Biochemist: The target is a glutaredoxin family protein from Actinomycetes: MDPTSRAARVTLYSRTGCHLCEVAEEVVARVCADLGEGYDVVLVDGDPELQRRFSDEVPVTFVDGRQHDFWRVDEARLRAALR

The starting minibinder is: SFEREKLKLISELKGAKKMYDNGQVDEEFYKELRKVIRDIFEFIDKNELKISDEFFNLMQEIKADFREAERTGQPMKLNPGDMILKLIKLLAQQ

Backbone model:
């Protein structure tokens, strides 16, 4: 495939039934919308490797392939990382 | 319920304190500590709990310490035993 596709700059690792994850996604969605950026949400549910890596830190936010934040997302820090 | 969730968190903190007091300060201890700290953040948010400045500042300091220790490879600055005892006290006051 040869399209001009690109991965979203922000990835949020999340799980079902996670209140902190819901709050973090609200922040990510708002900041990304404001800045014209996309984001992906990856559920760790049903993936033992992701659960092993992230279960005590979800929600985990990555920006441009680097771990940015965990448990919560600081809006100001996220805006700075995207600009 | 609120009281049941709070008592469960205190119980988990006491479990981590026992690991610490027995000299178990290894990867498993810090994984357990991170888990309970995360659960405290969720308890506060889920219940829209108004916490004291002291409680808020401690939670922020703990998170910053975990972040810095991970970034640098250095030990955390906060003493885990003291941290756990303060969290138990502050939770019990809720």
């Amino acid at each position: 495939m040869d399209p001009t596709s690109r991965a979203a700059r922000v990835t949020l690792y999340s799980r079902t039934g996670c209140h902190l994850c819901e709050v973090a996604e609200e922040v990510v969605a708002r900041v990304c919308a404001d800045l014209g950026e996309g984001y992906d949400v990856v559920l760790v549910d049903g993936d033992p490797e992701l659960q092993r890596r992230f279960s005590d830190e979800v929600p985990v936010t990555f920006v441009d392939g680097r771990q940015h934040d965990f448990w919560r997302v600081d809006e100001a820090r996220l805006r700075a990382a995207l600009r | 319920s609120f009281e049941r969730e709070k008592l469960k968190l205190i119980s988990e903190l006491k479990g981590a304190k026992k690991m610490y007091d027995n000299g178990q300060v290894d990867e498993e201890f810090y994984k357990e500590l991170r888990k309970v700290i995360r659960d405290i953040f969720e308890f506060i948010d889920k219940n829209e709990l108004k916490i004291s400045d002291e409680f808020f500042n401690l939670m922020q300091e703990i998170k910053a310490d975990f972040r810095e220790a991970e970034r640098t490879g250095q030990p955390m600055k906060l003493n885990p035993g003291d941290m756990i005892l303060k969290l138990i006290k502050l939770l019990a006051q809720q």

Structural biologist: All the structures and binding effects we discuss are computed, not measured.

Biochemist: Does the mutant with glutamine in place of both Lys63 and Glu70 bind the target better?

Structural biologist: Yes, it enhances predicted binding and becomes the incumbent, the design we build on. Lys63 forms a salt bridge with target Asp69; Gln63 makes a hydrogen bond there instead and keeps another to the backbone of target Phe70. Glu70 has no steady partner, whereas Gln70 hydrogen-bonds to target Glu57. A neutral amide may suit that acidic neighbor better, but neither mutation can be credited alone.

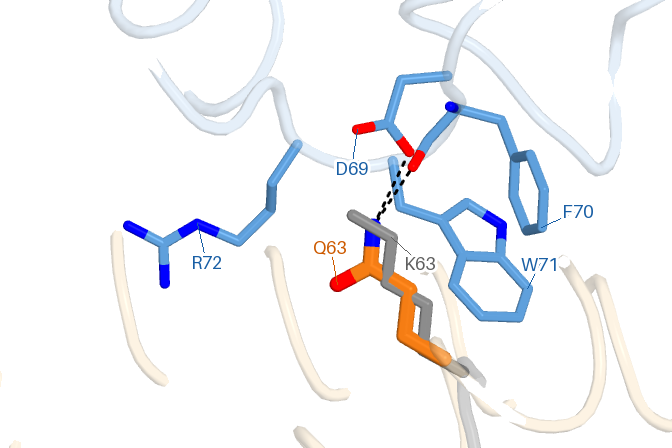
Glutamine (orange) in place of Lys63 (gray), with target Asp69, Phe70, Trp71 and Arg72 in blue. The close-ups each come from a single predicted structure, whose polar contacts are dashed; some don't hold up in repeat predictions, and the text doesn't count them.

Biochemist: Would you keep or drop asparagine in place of Glu42, with tyrosine in place of Arg67?

Structural biologist: Drop it; predicted binding suffers badly. Glu42 hydrogen-bonds to the backbone of target His19 and Leu20, while the shorter asparagine only rests against Leu20. Tyr67 lies against target Asp69 but lacks arginine's salt bridge to it. Either loss could be responsible.

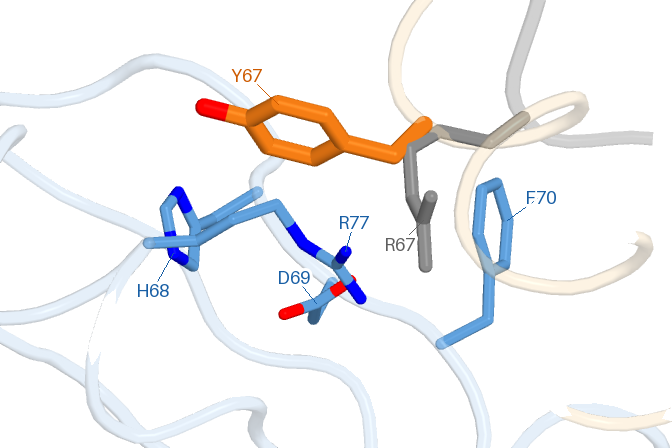
Tyrosine in place of Arg67, with target His68, Asp69, Phe70 and Arg77.

Biochemist: What would you expect from tyrosine in place of Lys31, plus aspartate in place of Arg67?

Structural biologist: Probably much weaker binding. Lys31 and Arg67 form salt bridges with target Asp56 and Asp69, respectively. The mutant cannot be placed reliably, so its contacts are unknown, but removing positive charges and adding an acid plausibly suits those aspartates poorly.

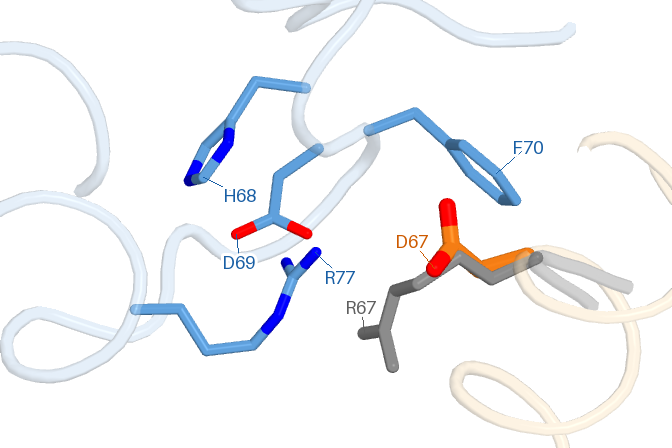
Aspartate in place of Arg67, with target His68, Asp69, Phe70 and Arg77.

Biochemist: Does isoleucine in place of Arg34 enhance binding?

Structural biologist: No, it sharply reduces predicted binding. Arg34 lies against target Trp71 and pairs with target Asp56. Isoleucine keeps only the tryptophan contact, and binder Lys31 loses its salt bridge too. Hydrophobic contact alone seems insufficient here.

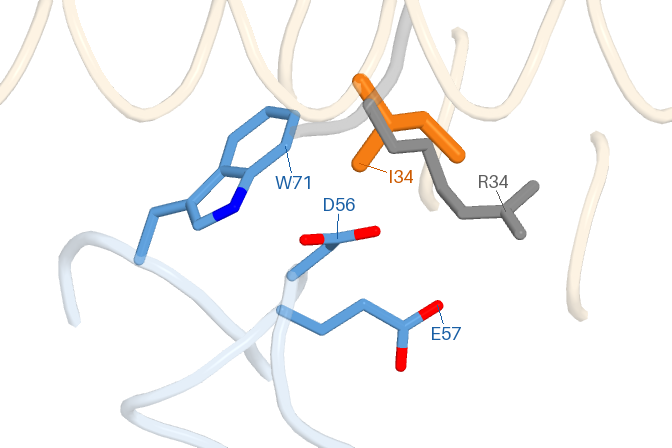
Isoleucine in place of Arg34, with target Asp56, Glu57 and Trp71.

Biochemist: Would you keep valine in place of Asp45?

Structural biologist: Drop it; modelled binding suffers greatly. Asp45 touches the target's Leu20, hydrogen-bonds to its His19 and forms a salt bridge with its Arg72. Valine can make neither polar interaction, which may explain the result, though the mutant's position on the target is uncertain.

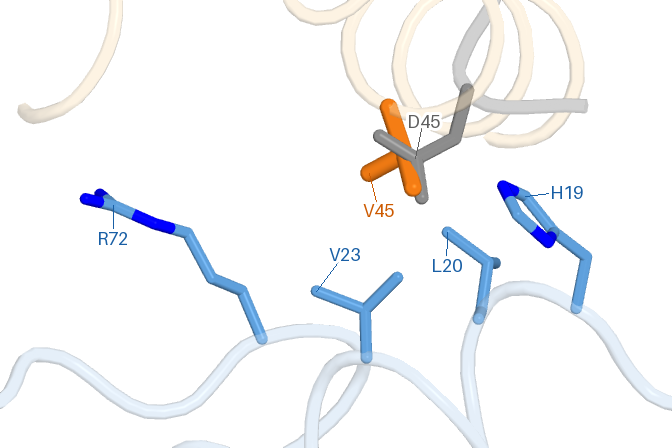
Valine in place of Asp45, with target His19, Leu20, Val23 and Arg72.

Biochemist: What should methionine in place of Arg34 and alanine in place of Gln63 do together?

Structural biologist: I expect them to weaken binding greatly. Methionine gives up the salt bridge to target Asp56 and only grazes target Trp71. Ala63 touches target Phe70 and Trp71 without glutamine's hydrogen bonds. The binder also shifts, bringing its Phe56 against the target, so the blame is hard to divide.

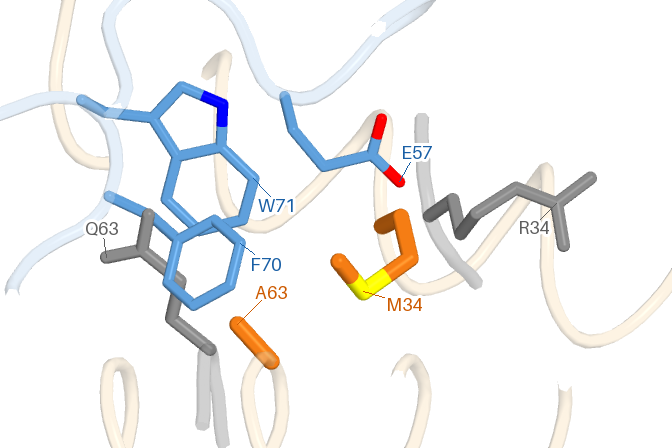
Alanine in place of Gln63 and methionine in place of Arg34, with target Glu57, Phe70 and Trp71, the old binder overlaid on the new pose.

Biochemist: Does isoleucine in place of Arg67 improve binding?

Structural biologist: No, predicted binding falls steeply. Isoleucine still touches target Asp69 and Phe70, but the salt bridge is gone, as is the one between binder Arg34 and target Asp56. Removing a positive charge near target Arg77 apparently does not compensate.

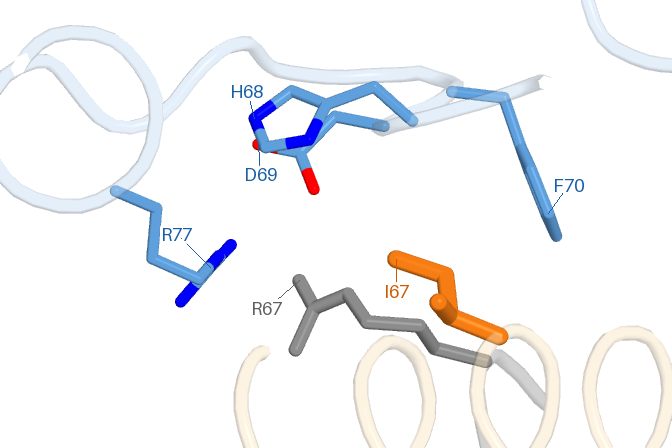
Isoleucine in place of Arg67, with target His68, Asp69, Phe70 and Arg77.

Biochemist: Keep or drop phenylalanine in place of Gln63?

Structural biologist: Drop it; computed binding is far worse, and no dependable arrangement of the complex emerges. A phenyl ring cannot reproduce glutamine's hydrogen bonds to the target's Asp69 and Phe70 backbone. Alanine lacks them too, suggesting that polarity matters at this position.

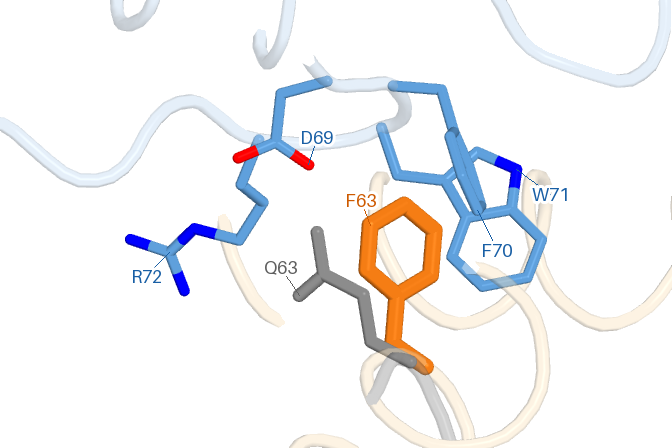
Phenylalanine in place of Gln63, overlaid on the earlier design's pose, with target Asp69, Phe70, Trp71 and Arg72.

Biochemist: What would you expect of histidine in place of Arg67?

Structural biologist: Much weaker binding is predicted. Histidine hydrogen-bonds to the target's Arg77 and Phe70 backbone, but loses the salt bridge with its Asp69, and binder Gln63 loses its bond to that aspartate. As with isoleucine, arginine's reach and charge seem to be missed.

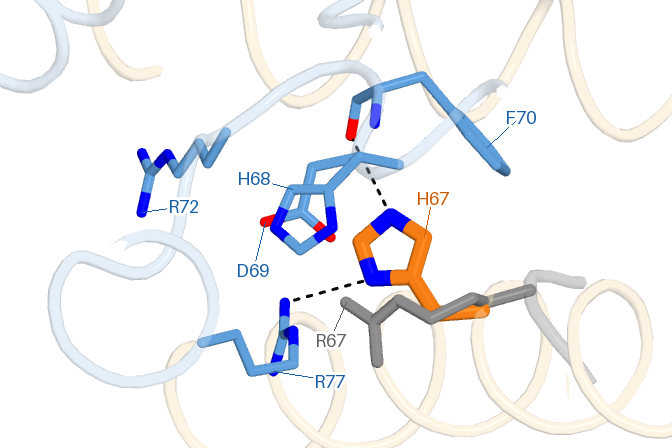
Histidine in place of Arg67, with target Asp69, Phe70 and Arg77.

Biochemist: Does glutamate in place of Phe56 enhance binding?

Structural biologist: Yes, predicted binding improves, making this the incumbent. Phe56, on the binder's third helix, has no consistent target contact, while glutamate forms a salt bridge with target Arg72. That added charge pair probably outweighs the lost hydrogen bond between binder Asp45 and target His19.

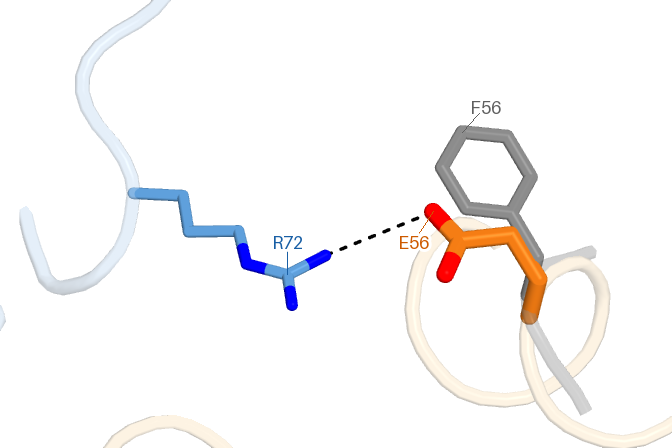
Glutamate in place of Phe56, with target Arg72.

Biochemist: Would you keep arginine in place of Phe41 together with glutamate in place of Lys46?

Structural biologist: Drop it; predicted binding suffers heavily. Phe41 nestles among target Leu20, Trp71 and Arg72. Arginine loses the tryptophan contact and brings a like charge near Arg72, while position 46 touches target His19 either way. That points toward position 41, although the mutations are not separated.

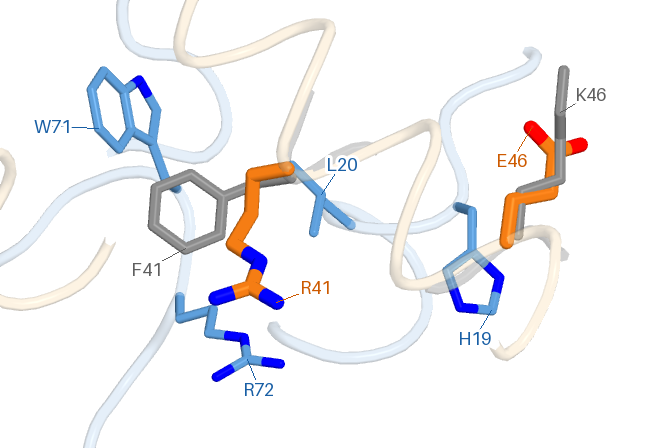
Arginine in place of Phe41 and glutamate in place of Lys46, with target His19, Leu20, Trp71 and Arg72.

Biochemist: What, if anything, should arginine in place of Lys35 do?

Structural biologist: I expect it to strengthen binding, and it becomes the incumbent. Both side chains lie against target Asp56 from the binder's second helix. Elsewhere, binder Gln70 gains contact with target Phe70, but the contacts do not clearly explain the improvement.

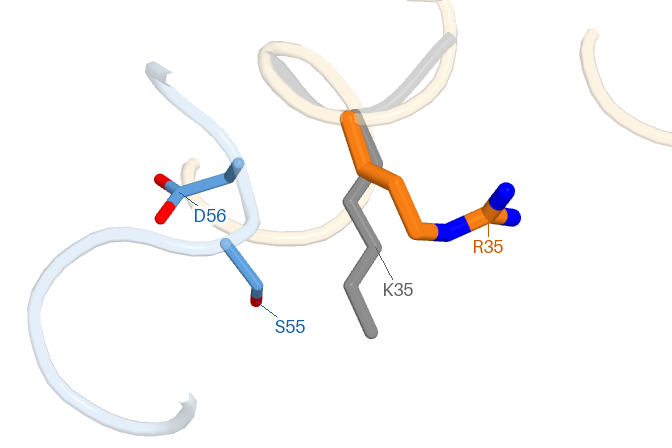
Arginine in place of Lys35, with target Ser55 and Asp56.

Biochemist: Does arginine in place of Lys31, with alanine in place of Arg67, enhance binding?

Structural biologist: No, it greatly reduces modelled binding. Lys31 bonds to the target's Asp56 and Arg52 backbone, whereas Arg31 merely brushes Arg52. Ala67 scarcely reaches target His68 and Asp69. Both positions lose salt bridges, as does binder Arg34, so the damage may be shared.

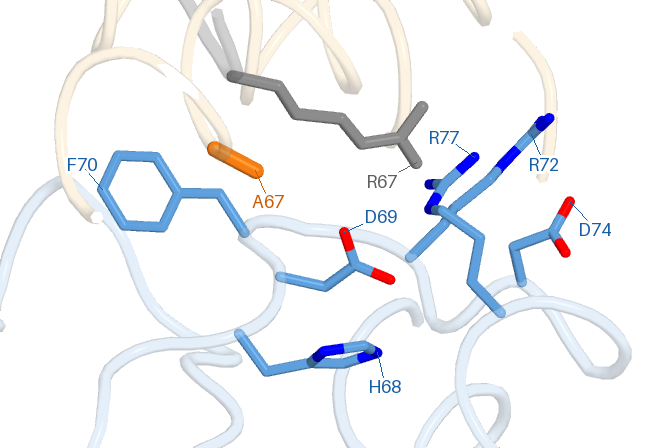
Alanine in place of Arg67, with target His68, Asp69, Phe70 and Arg77.

Biochemist: Keep or drop glutamate in place of Asp65?

Structural biologist: Drop it; predicted binding suffers. Neither side chain at this third-helix position makes steady contact with the target, so the interface offers no explanation.

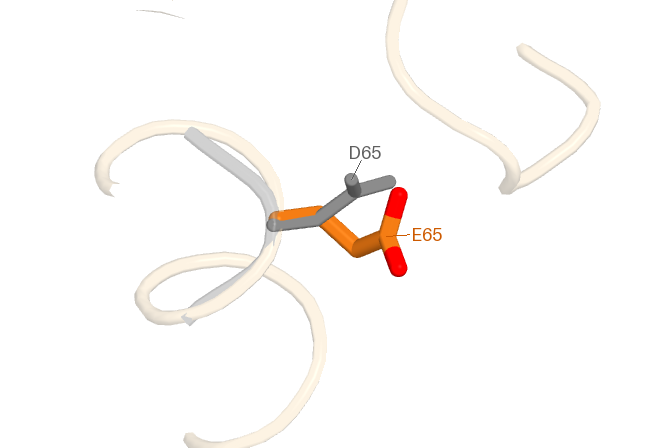
Glutamate in place of Asp65, with no target residue close enough to show.

Biochemist: What would you expect methionine in place of Glu42 to do?

Structural biologist: Probably weaken binding a great deal. In the incumbent, Glu42 touches the target's Cys18 and hydrogen-bonds to its His19 and Leu20 backbone. Methionine, like asparagine, retains only contact with Leu20. Backbone amides near the start of a helix often welcome a carboxylate, which may explain both results.

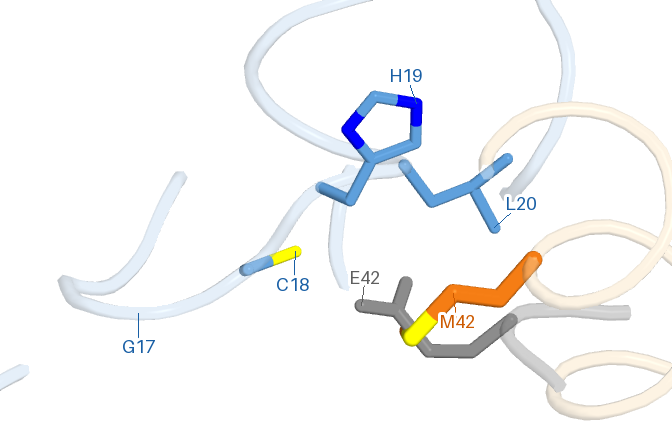
Methionine in place of Glu42, with target Gly17, Cys18, His19 and Leu20.

Biochemist: Does phenylalanine in place of Arg38 enhance binding?

Structural biologist: No, predicted binding drops sharply. Arg38 runs along the target's Asp56, Glu57 and Val58, hydrogen-bonding to the Val58 backbone. Phenylalanine leaves that loop and sits against target Cys18, Leu20 and Trp71. The loop contacts seem worth more than relief from the like charge of target Arg15.

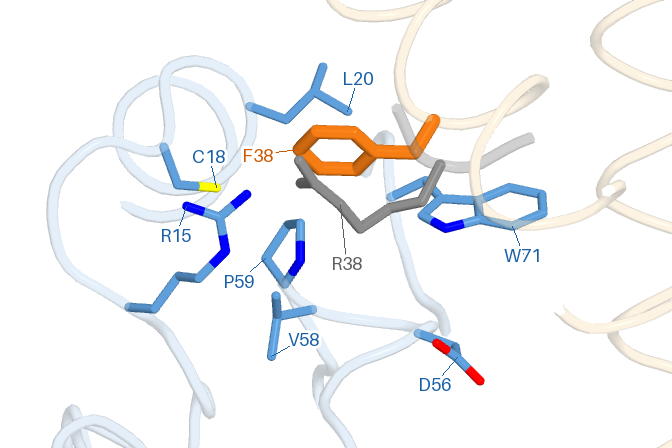
Phenylalanine in place of Arg38, with target Arg15, Cys18, Leu20, Asp56, Val58 and Trp71.

Biochemist: Which design ranks highest overall?

Structural biologist: The one with arginine in place of Lys35, glutamate in place of Phe56, and glutamine in place of Lys63 and Glu70. It is predicted to bind far better than the start, with a confidently modelled interface. Its sequence is: SFEREKLKLISELKGAKKMYDNGQVDEEFYKELRRVIRDIFEFIDKNELKISDEFENLMQEIQADFREAQRTGQPMKLNPGDMILKLIKLLAQQ

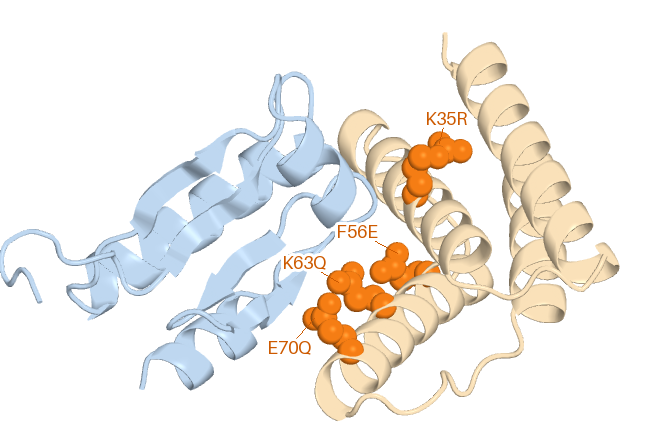
The final complex, with the target pale blue, the binder pale orange and side chains that differ from the start as orange spheres.

Biochemist: So what does this target want from a binder?

Structural biologist: The predictions favor two helices presenting a hydrophobic center ringed by matched charges. Binder Ile37, Phe41 and Phe66 cover target Trp71. Basic side chains at binder positions 31, 34, 35 and 38 meet the target's acidic loop around Asp56, and Arg67 pairs with target Asp69. Acids at binder positions 45 and 56 engage target Arg72.

They also favor side chains that hydrogen-bond to the target's backbone: binder Arg38 to Val58, Glu42 to His19 and Leu20, and Gln63 to Phe70 and Arg72.

They disfavor trading those polar contacts for hydrophobic ones at positions 34, 38, 42, 45 or 63 and, less certainly, putting a positive charge at 41. Every mutant lacking Arg67 is predicted to bind far worse, even when its replacement makes new hydrogen bonds.